The target is a cupin domain-containing protein from Streptomyces.

Target sequence: MLPGFSVTSAHDVQATTLNGGLITVKTIKEATPQDPSVIQEYFMAPGADAGEDPHHEVEILYILEGDFHDGEQVWPAGSVISGQPGSVHYPSSASGCRFLAVFPNGMGEAA

Starting antibody Fv, numbered sequentially along each chain: VH: EVQLVESGGGLVQPGGSLRLSCAASEFSIKNLSLSWVRQAPGKGLEWVSVIDSGGSTNYADSVKGRFTISRDNSKNTLYLQMNSLRAEDTGVYYCARELSGAFLYWGQGTLVTVSS VL: DIQMTQSPSSLSASVGDRVTITCQASQDISNYLNWYQQKPGKAPKLLIFDGDILFTGVPSRFSASGSGTDFTFTISSLQPEDIATYYCHQFYSSPLTFGQGTRLEIK

Predicted structure:
């Protein structure tokens, strides 16, 4: 391992579930004192619906595979979606999707 | 609820052709990965073909050159054109929604019988 | 091609028994393995993906573990509705391949 570098594989991360099991989350990069950024990998099963999803910090989504519906339209794989603090979207997926959620400044304090 | 419904199976002689259809409802197949998986009578599952989100295709060696996977987004339908059919192609053909290697949702299947 | 070998090919067990099925890959596939259930006359259903993650709606009596080449699928307390054939499936590399299946029956 090169000095100053760390590596975490999503395959080694324990998943947690949300939305009654329809949403699976792996936190691949956790915040540290030196680096507040957080990276999560999401899996949305067919029919997953997160409802209203407000953001306290910048959130950047990268759609890896499948269809991601933001409440207004569908974004395919390869899409990058940037949400400013205070923005709201309504994530769902009819056919299922995977995406990364990146929080460059961390996720903020728990509500 | 999302549904996949296969059709177009039937009895055909060796060397013949069939086209299978898989109609999707409650979701769009555009830009999704979809596969055909088959099962010979009394046997296990065999992956046949995939069309990925970008439209690239791949095939099992046993069907390469004989089978063609395609989709028609306007009809929300996946197809499998099967040419030069052989007895060993006999089986139930399923279409499946694939996401990151997992077959999340399957149709009910359609039977293809290749026999003299 | 990566070959997937399931053991046993078939088994009979009583309601309430703990059932274990194993799957061995011909090379290291990390956790790129899924498990499917196929009831007689029906299409397969996804039970477990990415080696050990339970798909939505799947009862908690189902579980799986393993990484690399050796994988285990477990039903903690067999129920009558679990009569099926079970398949492992690797998605580490193309062509995607299934195990030969394990047929499970109730005594």
């Amino acid at each position: 391992m090169l000095p100053g570098f760390s590596v975490t594989s999503a395959h080694d991360v324990q998943a947690t579930t949300l939305n009654g099991g329809l949403i699976t989350v792996k936190t691949i990069k956790e915040a540290t004192p030196q680096d507040p950024s957080v990276i999560q990998e999401y899996f949305m099963a067919p029919g997953a619906d997160a409802g209203e999803d407000p953001h306290h910090e910048v959130e950047i989504l990268y759609i890896l595979e499948g269809d991601f519906h933001d409440g207004e339209q569908v974004w395919p794989a390869g899409s990058v979606i940037s949400g400013q603090p205070g923005s709201v979207h309504y994530p769902s997926s009819a056919s299922g999707c995977r995406f990364l959620a990146v929080f460059p400044n961390g996720m903020g304090e728990a509500a | 609820e999302v549904q996949l419904v296969e059709s177009g199976g039937g009895l055909v002689q060796p060397g013949g052709s069939l086209r299978l259809s898989c109609a999707a409802s409650e979701f769009s197949i555009k830009n999704l990965s979809l596969s055909w998986v088959r099962q010979a009578p009394g046997k296990g599952l065999e992956w046949v073909s995939v069309i990925d989100s970008g439209g690239s295709t791949n095939y099992a060696d046993s069907v390469k050159g004989r089978f063609t996977i395609s989709r028609d987004n306007s009809k929300n339908t996946l197809y499998l054109q099967m040419n030069s059919l052989r007895a060993e192609d006999t089986g139930v053909y399923y279409c499946a929604r694939e996401l990151s290697g997992a077959f999340l949702y399957w149709g009910q299947g359609t039977l293809v019988t290749v026999s003299s | 091609d990566i070959q997937m070998t399931q053991s046993p090919s078939s088994l009979s067990a009583s309601v309430g028994d703990r059932v274990t099925i194993t799957c061995q890959a011909s090379q290291d596939i990390s956790n790129y393995l899924n498990w499917y259930q196929q009831k007689p006359g029906k299409a397969p259903k996804l039970l477990i993906f990415d080696g050990d993650i339970l798909f939505t709606g799947v009862p908690s009596r189902f579980s799986a573990s393993g990484s690399g080449t050796d994988f285990t699928f477990t039903i903690s307390s067999l129920q009558p509705e679990d009569i099926a054939t079970y398949y492992c499936h690797q998605f580490y590399s193309s062509p995607l391949t299934f195990g030969q299946g394990t047929r499970l029956e109730i005594k």

Every structure described here, and every gain, loss or lack of change, is a computed estimate rather than a measurement.

## Heavy Arg97Tyr

Heavy Arg97Tyr, in CDR-H3, is predicted to weaken binding. The arginine hydrogen-bonds to target Ser95 and to the backbone of Ser95 and Gly96, whereas the mutant cannot be placed reliably. A rigid phenol probably cannot reproduce the bonds that a long, flexible donor makes to this loop. The starting design stands.

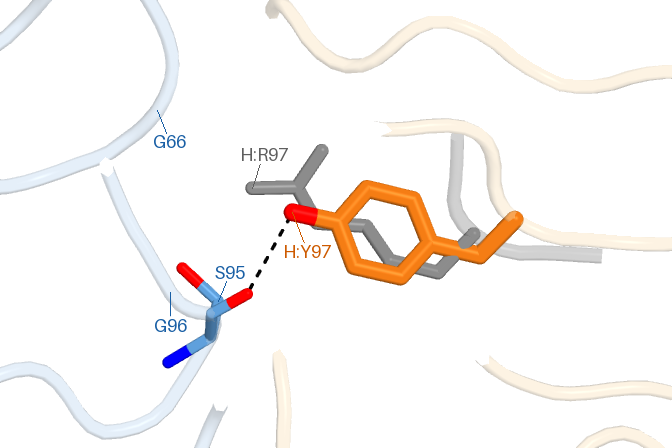
Heavy Arg97Tyr near target Gly66, Ser95 and Gly96, with the old side chain gray, the new one orange and target residues blue. Only one of the repeated predictions is pictured each time, with dashes for its possible hydrogen bonds; the text goes by what most predictions agree on, which may be fewer bonds.

## Light Ile53Trp

Light Ile53Trp gives a large predicted loss. In CDR-L2, the isoleucine rests against target Ala15 and Thr24; with tryptophan, no convincing complex forms in the model. The indole may be too bulky for this spot, and isoleucine stays.

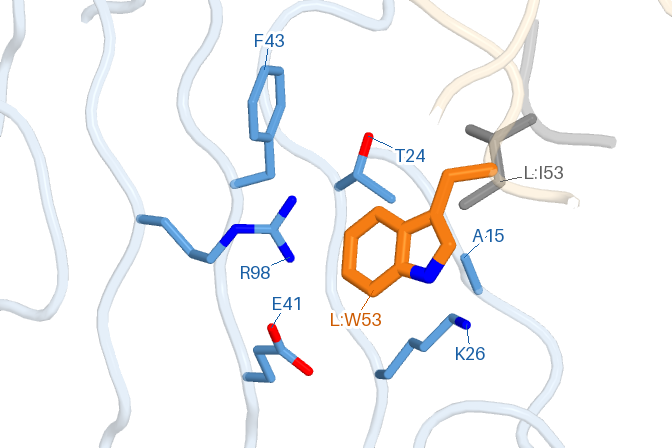
Light Ile53Trp with target Ala15, Thr24, Lys26, Glu41, Phe43 and Arg98.

## Heavy Leu104Tyr

With heavy Leu104Tyr, predicted affinity is much lower. This CDR-H3 leucine lies against target Phe43 and Pro46, a nonpolar surface well suited to an aliphatic side chain. The mutant's pose is uncertain, but tyrosine's extra length and hydroxyl plausibly spoil the fit. Leucine is kept.

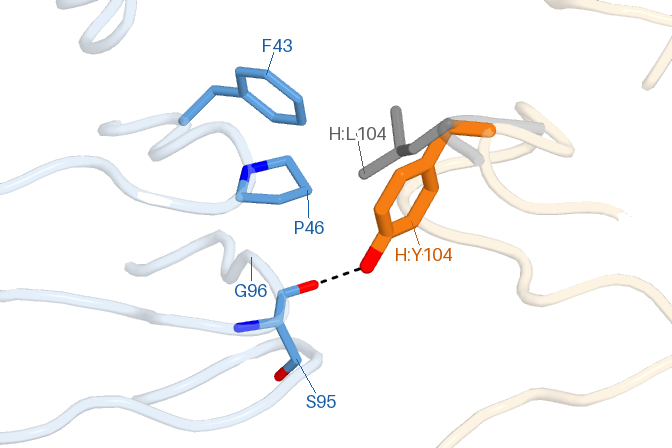
Heavy Leu104Tyr with target Phe43, Pro46, Ser95 and Gly96.

## Heavy Glu98Asn

Heavy Glu98Asn makes the design far less likely to bind, by the model, and is dropped. The CDR-H3 glutamate only grazes target Glu65, yet the mutant has no dependable pose. Direct contacts do not explain this; the negative charge might support the antibody's own loop.

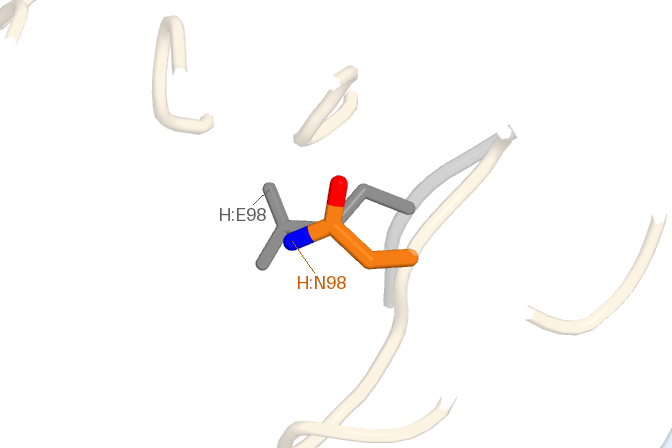
Heavy Glu98Asn, with no target residue close enough to be drawn.

## Light Ser30Gly

Light Ser30Gly leaves predicted affinity about the same. The CDR-L1 serine brushes target His11, and glycine makes no lasting contact, so that touch seems to contribute little. The starting design remains the best design so far.

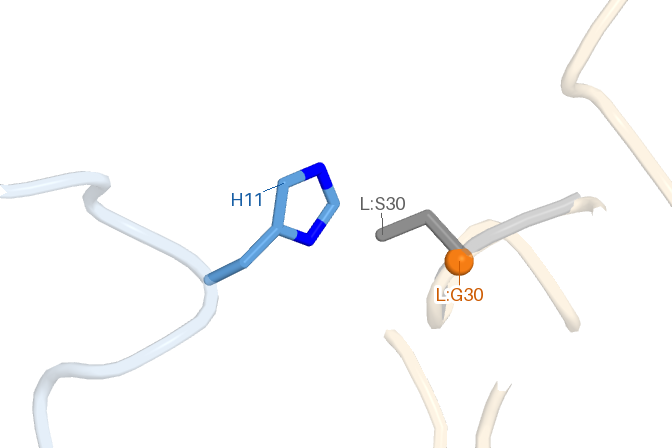
Light Ser30Gly beside target His11.

## Light Phe49Tyr

Light Phe49Tyr is predicted to weaken binding sharply. This framework phenylalanine sits against target Phe43, and the model cannot settle on a pose for the mutant. Only a hydroxyl is added, which suggests that the site lacks room or a partner for a polar group. Phenylalanine stays.

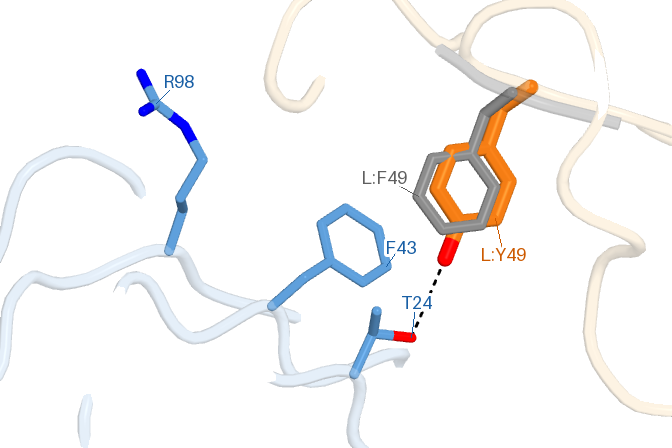
Light Phe49Tyr with target Thr24, Phe43 and Arg98.

## Heavy Phe27Leu

Heavy Phe27Leu brings a large predicted loss and is discarded. The CDR-H1 ring lies against target Ser95, while the leucine mutant has no reliable placement. Hydrophobicity alone appears insufficient: the flat ring may cover the target loop better, or help shape CDR-H1.

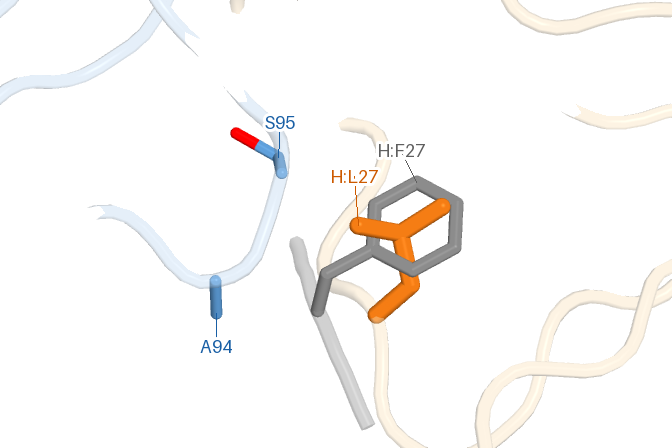
Heavy Phe27Leu beside target Ala94 and Ser95.

## Heavy Asn31Asp with light Asn31Gly, Leu33Phe and Phe55Tyr

Heavy Asn31Asp and light Asn31Gly, Leu33Phe and Phe55Tyr together give a predicted gain. In CDR-L2, light Tyr55 keeps the ring contact with target Phe43 and also reaches Ala45. Heavy Asp31 touches target Pro76 more lightly than asparagine does. Light Gly31 gives up the asparagine's hydrogen bonds and packing with target His11, retaining only a glancing contact. Light position 33 has no stable target contact with either residue.

The wider reach of Tyr55 could help, as could changes in CDR-L1 shape, but no single mutation can be credited. All four are carried forward in the best design so far.

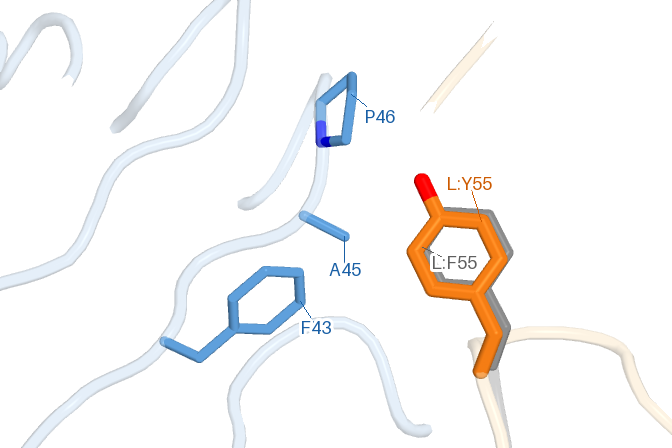
Light Phe55Tyr with target Phe43, Ala45 and Pro46.

## Heavy Phe27Leu with light Asp50Asn, Ile53Val and Tyr55Trp

Combining heavy Phe27Leu with light Asp50Asn, Ile53Val and Tyr55Trp lowers predicted affinity greatly. Asn50 lacks the charge for the aspartate's salt bridge with target Arg98. Val53 offers less surface to target Ala15 and Thr24, and Trp55 puts a larger ring where tyrosine meets Phe43 and Ala45. No trustworthy pose emerges. Phe27Leu, which removes the ring against target Ser95, already gives a large predicted loss alone, so the light mutations cannot be judged individually. None is kept.

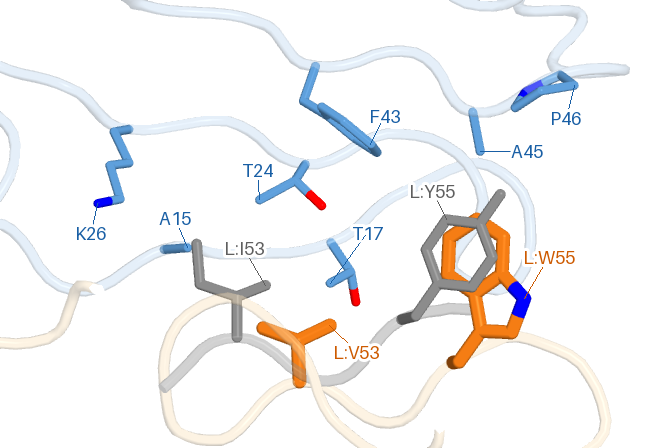
Light Tyr55Trp and Ile53Val with target Ala15, Thr17, Thr24, Lys26, Phe43, Ala45 and Pro46.

## Heavy Arg97Gly

For heavy Arg97Gly, the predicted loss is large. Glycine removes the side chain that hydrogen-bonds to target Ser95 and Gly96, and the complex becomes uncertain. Taken with the tyrosine mutant, this points to a need for arginine's reach and hydrogen-bond donors, so it stays.

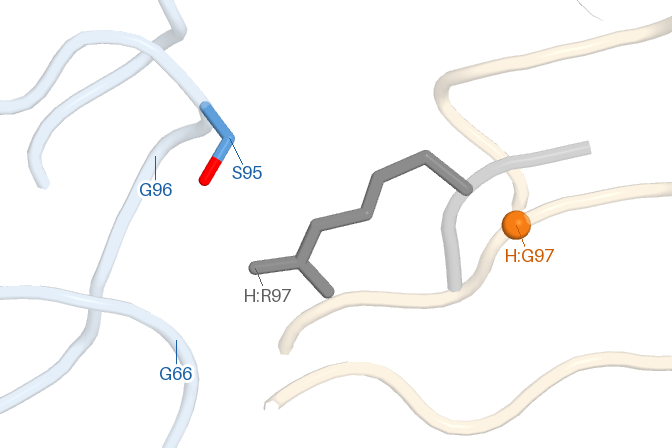
Heavy Arg97Gly with target Gly66, Ser95 and Gly96.

## Heavy Leu99Arg

Heavy Leu99Arg is much less likely to bind, by the model. This CDR-H3 leucine nestles among target Phe43, Glu65, Gly96, Cys97 and Arg98. Although arginine could in principle pair with Glu65, the mutant finds no credible pose. A long, charged side chain probably fits this enclosed site poorly, and leucine is retained.

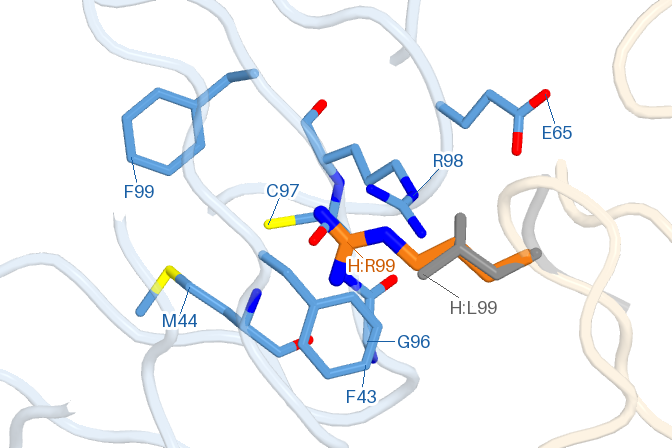
Heavy Leu99Arg, laid onto the earlier design's pose, with target Phe43, Met44, Glu65, Gly96, Cys97, Arg98 and Phe99.

## Heavy Glu98Asp

Heavy Glu98Asp is predicted to strengthen binding and joins the best design so far. In this background the glutamate has no consistent target contact, and aspartate only skims target Glu65, which hardly explains the gain. Asparagine is similar in size but gives a large predicted loss in the starting design, so shortening alone is unlikely to be the reason. A carboxylate held closer to the backbone may better support CDR-H3.

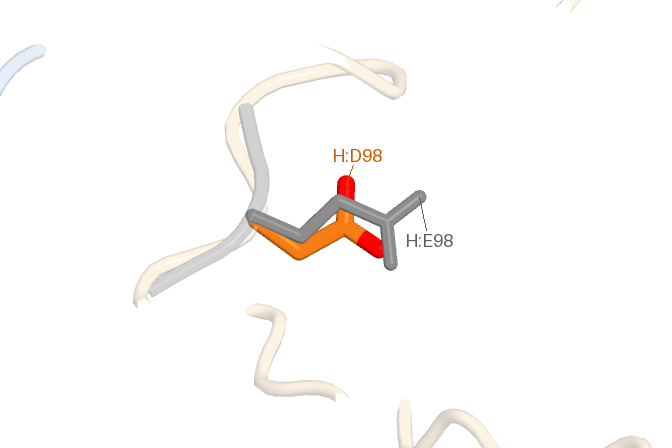
Heavy Glu98Asp, with no target residue near enough to be shown.

## Heavy Ala102Ile

Predicted affinity is higher with heavy Ala102Ile, which is carried forward. The CDR-H3 alanine makes no regular contact with the target, while isoleucine just reaches target Arg98. Meanwhile, heavy Leu99 stops packing against target Gly96 and Arg98. These changes do not clearly account for the gain; the branched side chain may fill space around the loop and adjust how it sits.

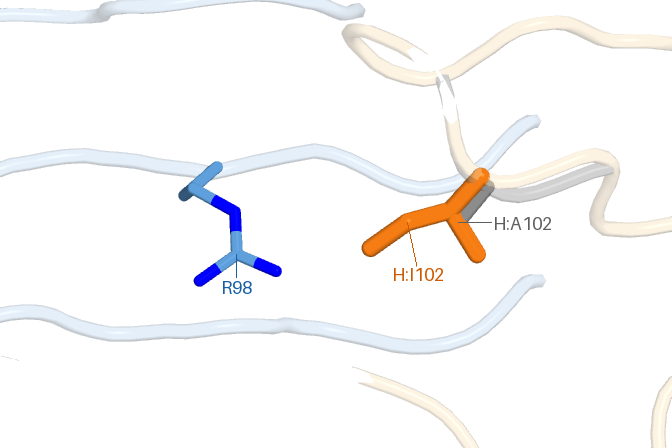
Heavy Ala102Ile beside target Arg98.

## Heavy Asp31Lys

Heavy Asp31Lys is essentially neutral for predicted binding. In the best design so far, this CDR-H1 aspartate rests against target Pro76, and lysine does the same. Tolerance of a charge reversal suggests that the contact depends little on charge. Aspartate stays.

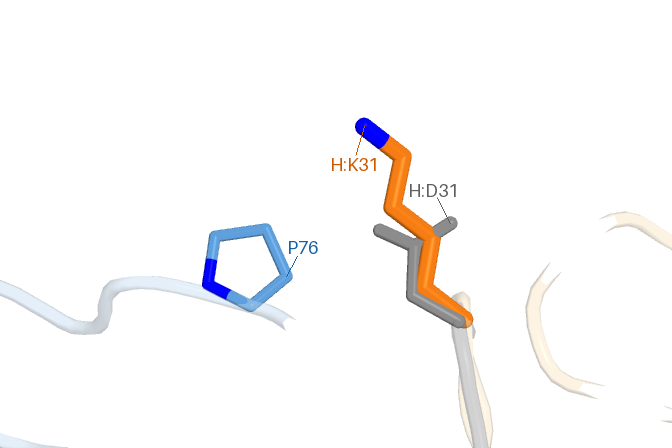
Heavy Asp31Lys beside target Pro76.

## Light Ser30Gly in the updated design

Light Ser30Gly again makes no appreciable difference to predicted affinity. The serine now lightly touches target Ser9, His11 and Asp12, while glycine grazes only His11. These peripheral contacts appear dispensable, and the mutation is not adopted.

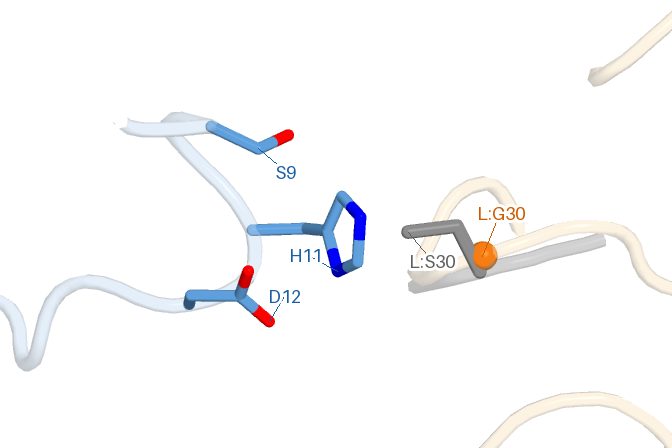
Light Ser30Gly with target Ser9, His11 and Asp12.

## Heavy Leu99Glu

Heavy Leu99Glu causes a large predicted loss and is set aside. Leucine here packs against target Phe43, Glu65 and Cys97, and the mutant cannot be positioned with confidence. Repulsion from Glu65 may contribute, but since arginine also fares badly, the simpler inference is that this site disfavors a buried charge of either sign.

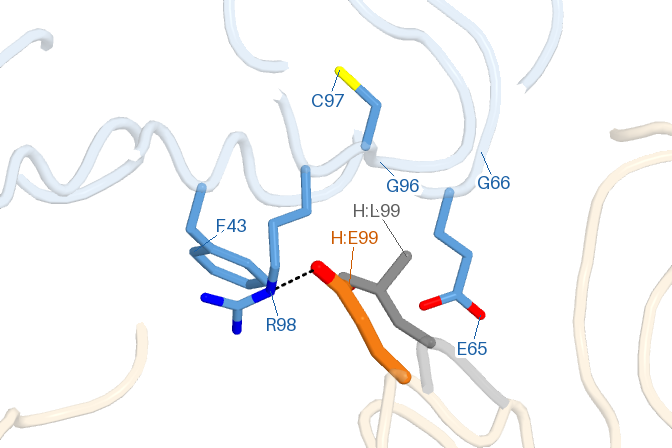
Heavy Leu99Glu with target Phe43, Glu65, Gly66, Gly96, Cys97 and Arg98.

## The resulting design

The best design overall carries heavy Asn31Asp, Glu98Asp and Ala102Ile, plus light Asn31Gly, Leu33Phe and Phe55Tyr. Its predicted binding is far stronger than that of the starting design, although the modelled interface is only moderately certain.

Final sequence: VH: EVQLVESGGGLVQPGGSLRLSCAASEFSIKDLSLSWVRQAPGKGLEWVSVIDSGGSTNYADSVKGRFTISRDNSKNTLYLQMNSLRAEDTGVYYCARDLSGIFLYWGQGTLVTVSS VL: DIQMTQSPSSLSASVGDRVTITCQASQDISGYFNWYQQKPGKAPKLLIFDGDILYTGVPSRFSASGSGTDFTFTISSLQPEDIATYYCHQFYSSPLTFGQGTRLEIK

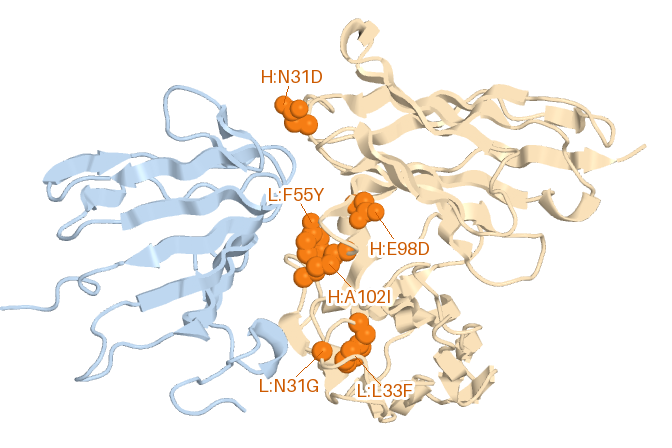
The whole final complex, with the target pale blue, the binder pale orange and side chains that differ from the start as orange spheres.

## What this target wants

The predictions favor a close, largely nonpolar fit around target Phe43, supplied by heavy Leu99 and Leu104 and the rings of light Phe49 and Tyr55. Beside them, light Ile53 covers target Ala15 and Thr24, and light Thr56 meets Leu22. Avoid charge at heavy 99, tyrosine at heavy 104 or light 49, and tryptophan at light 53.

At the target's Ser95–Gly96 loop, the model favors a ring at heavy 27 and arginine at heavy 97; avoid leucine at the former and tyrosine or glycine at the latter. In the final complex, heavy Arg97 also forms a salt bridge with target Glu65, heavy Ser33 hydrogen-bonds to Glu65, and heavy Tyr105 bonds to the Ser95 backbone. Light Asp50 pairs with target Arg98, and light Gly31, Tyr32 and Asp50 meet His11, though none of these light positions is tested alone.

Residues with little target contact also matter. The predictions favor a short acidic side chain at heavy 98, where losing the charge is costly, and isoleucine over alanine at heavy 102. Heavy 31 and light 30 tolerate the single mutations tried and look like the positions with the most freedom.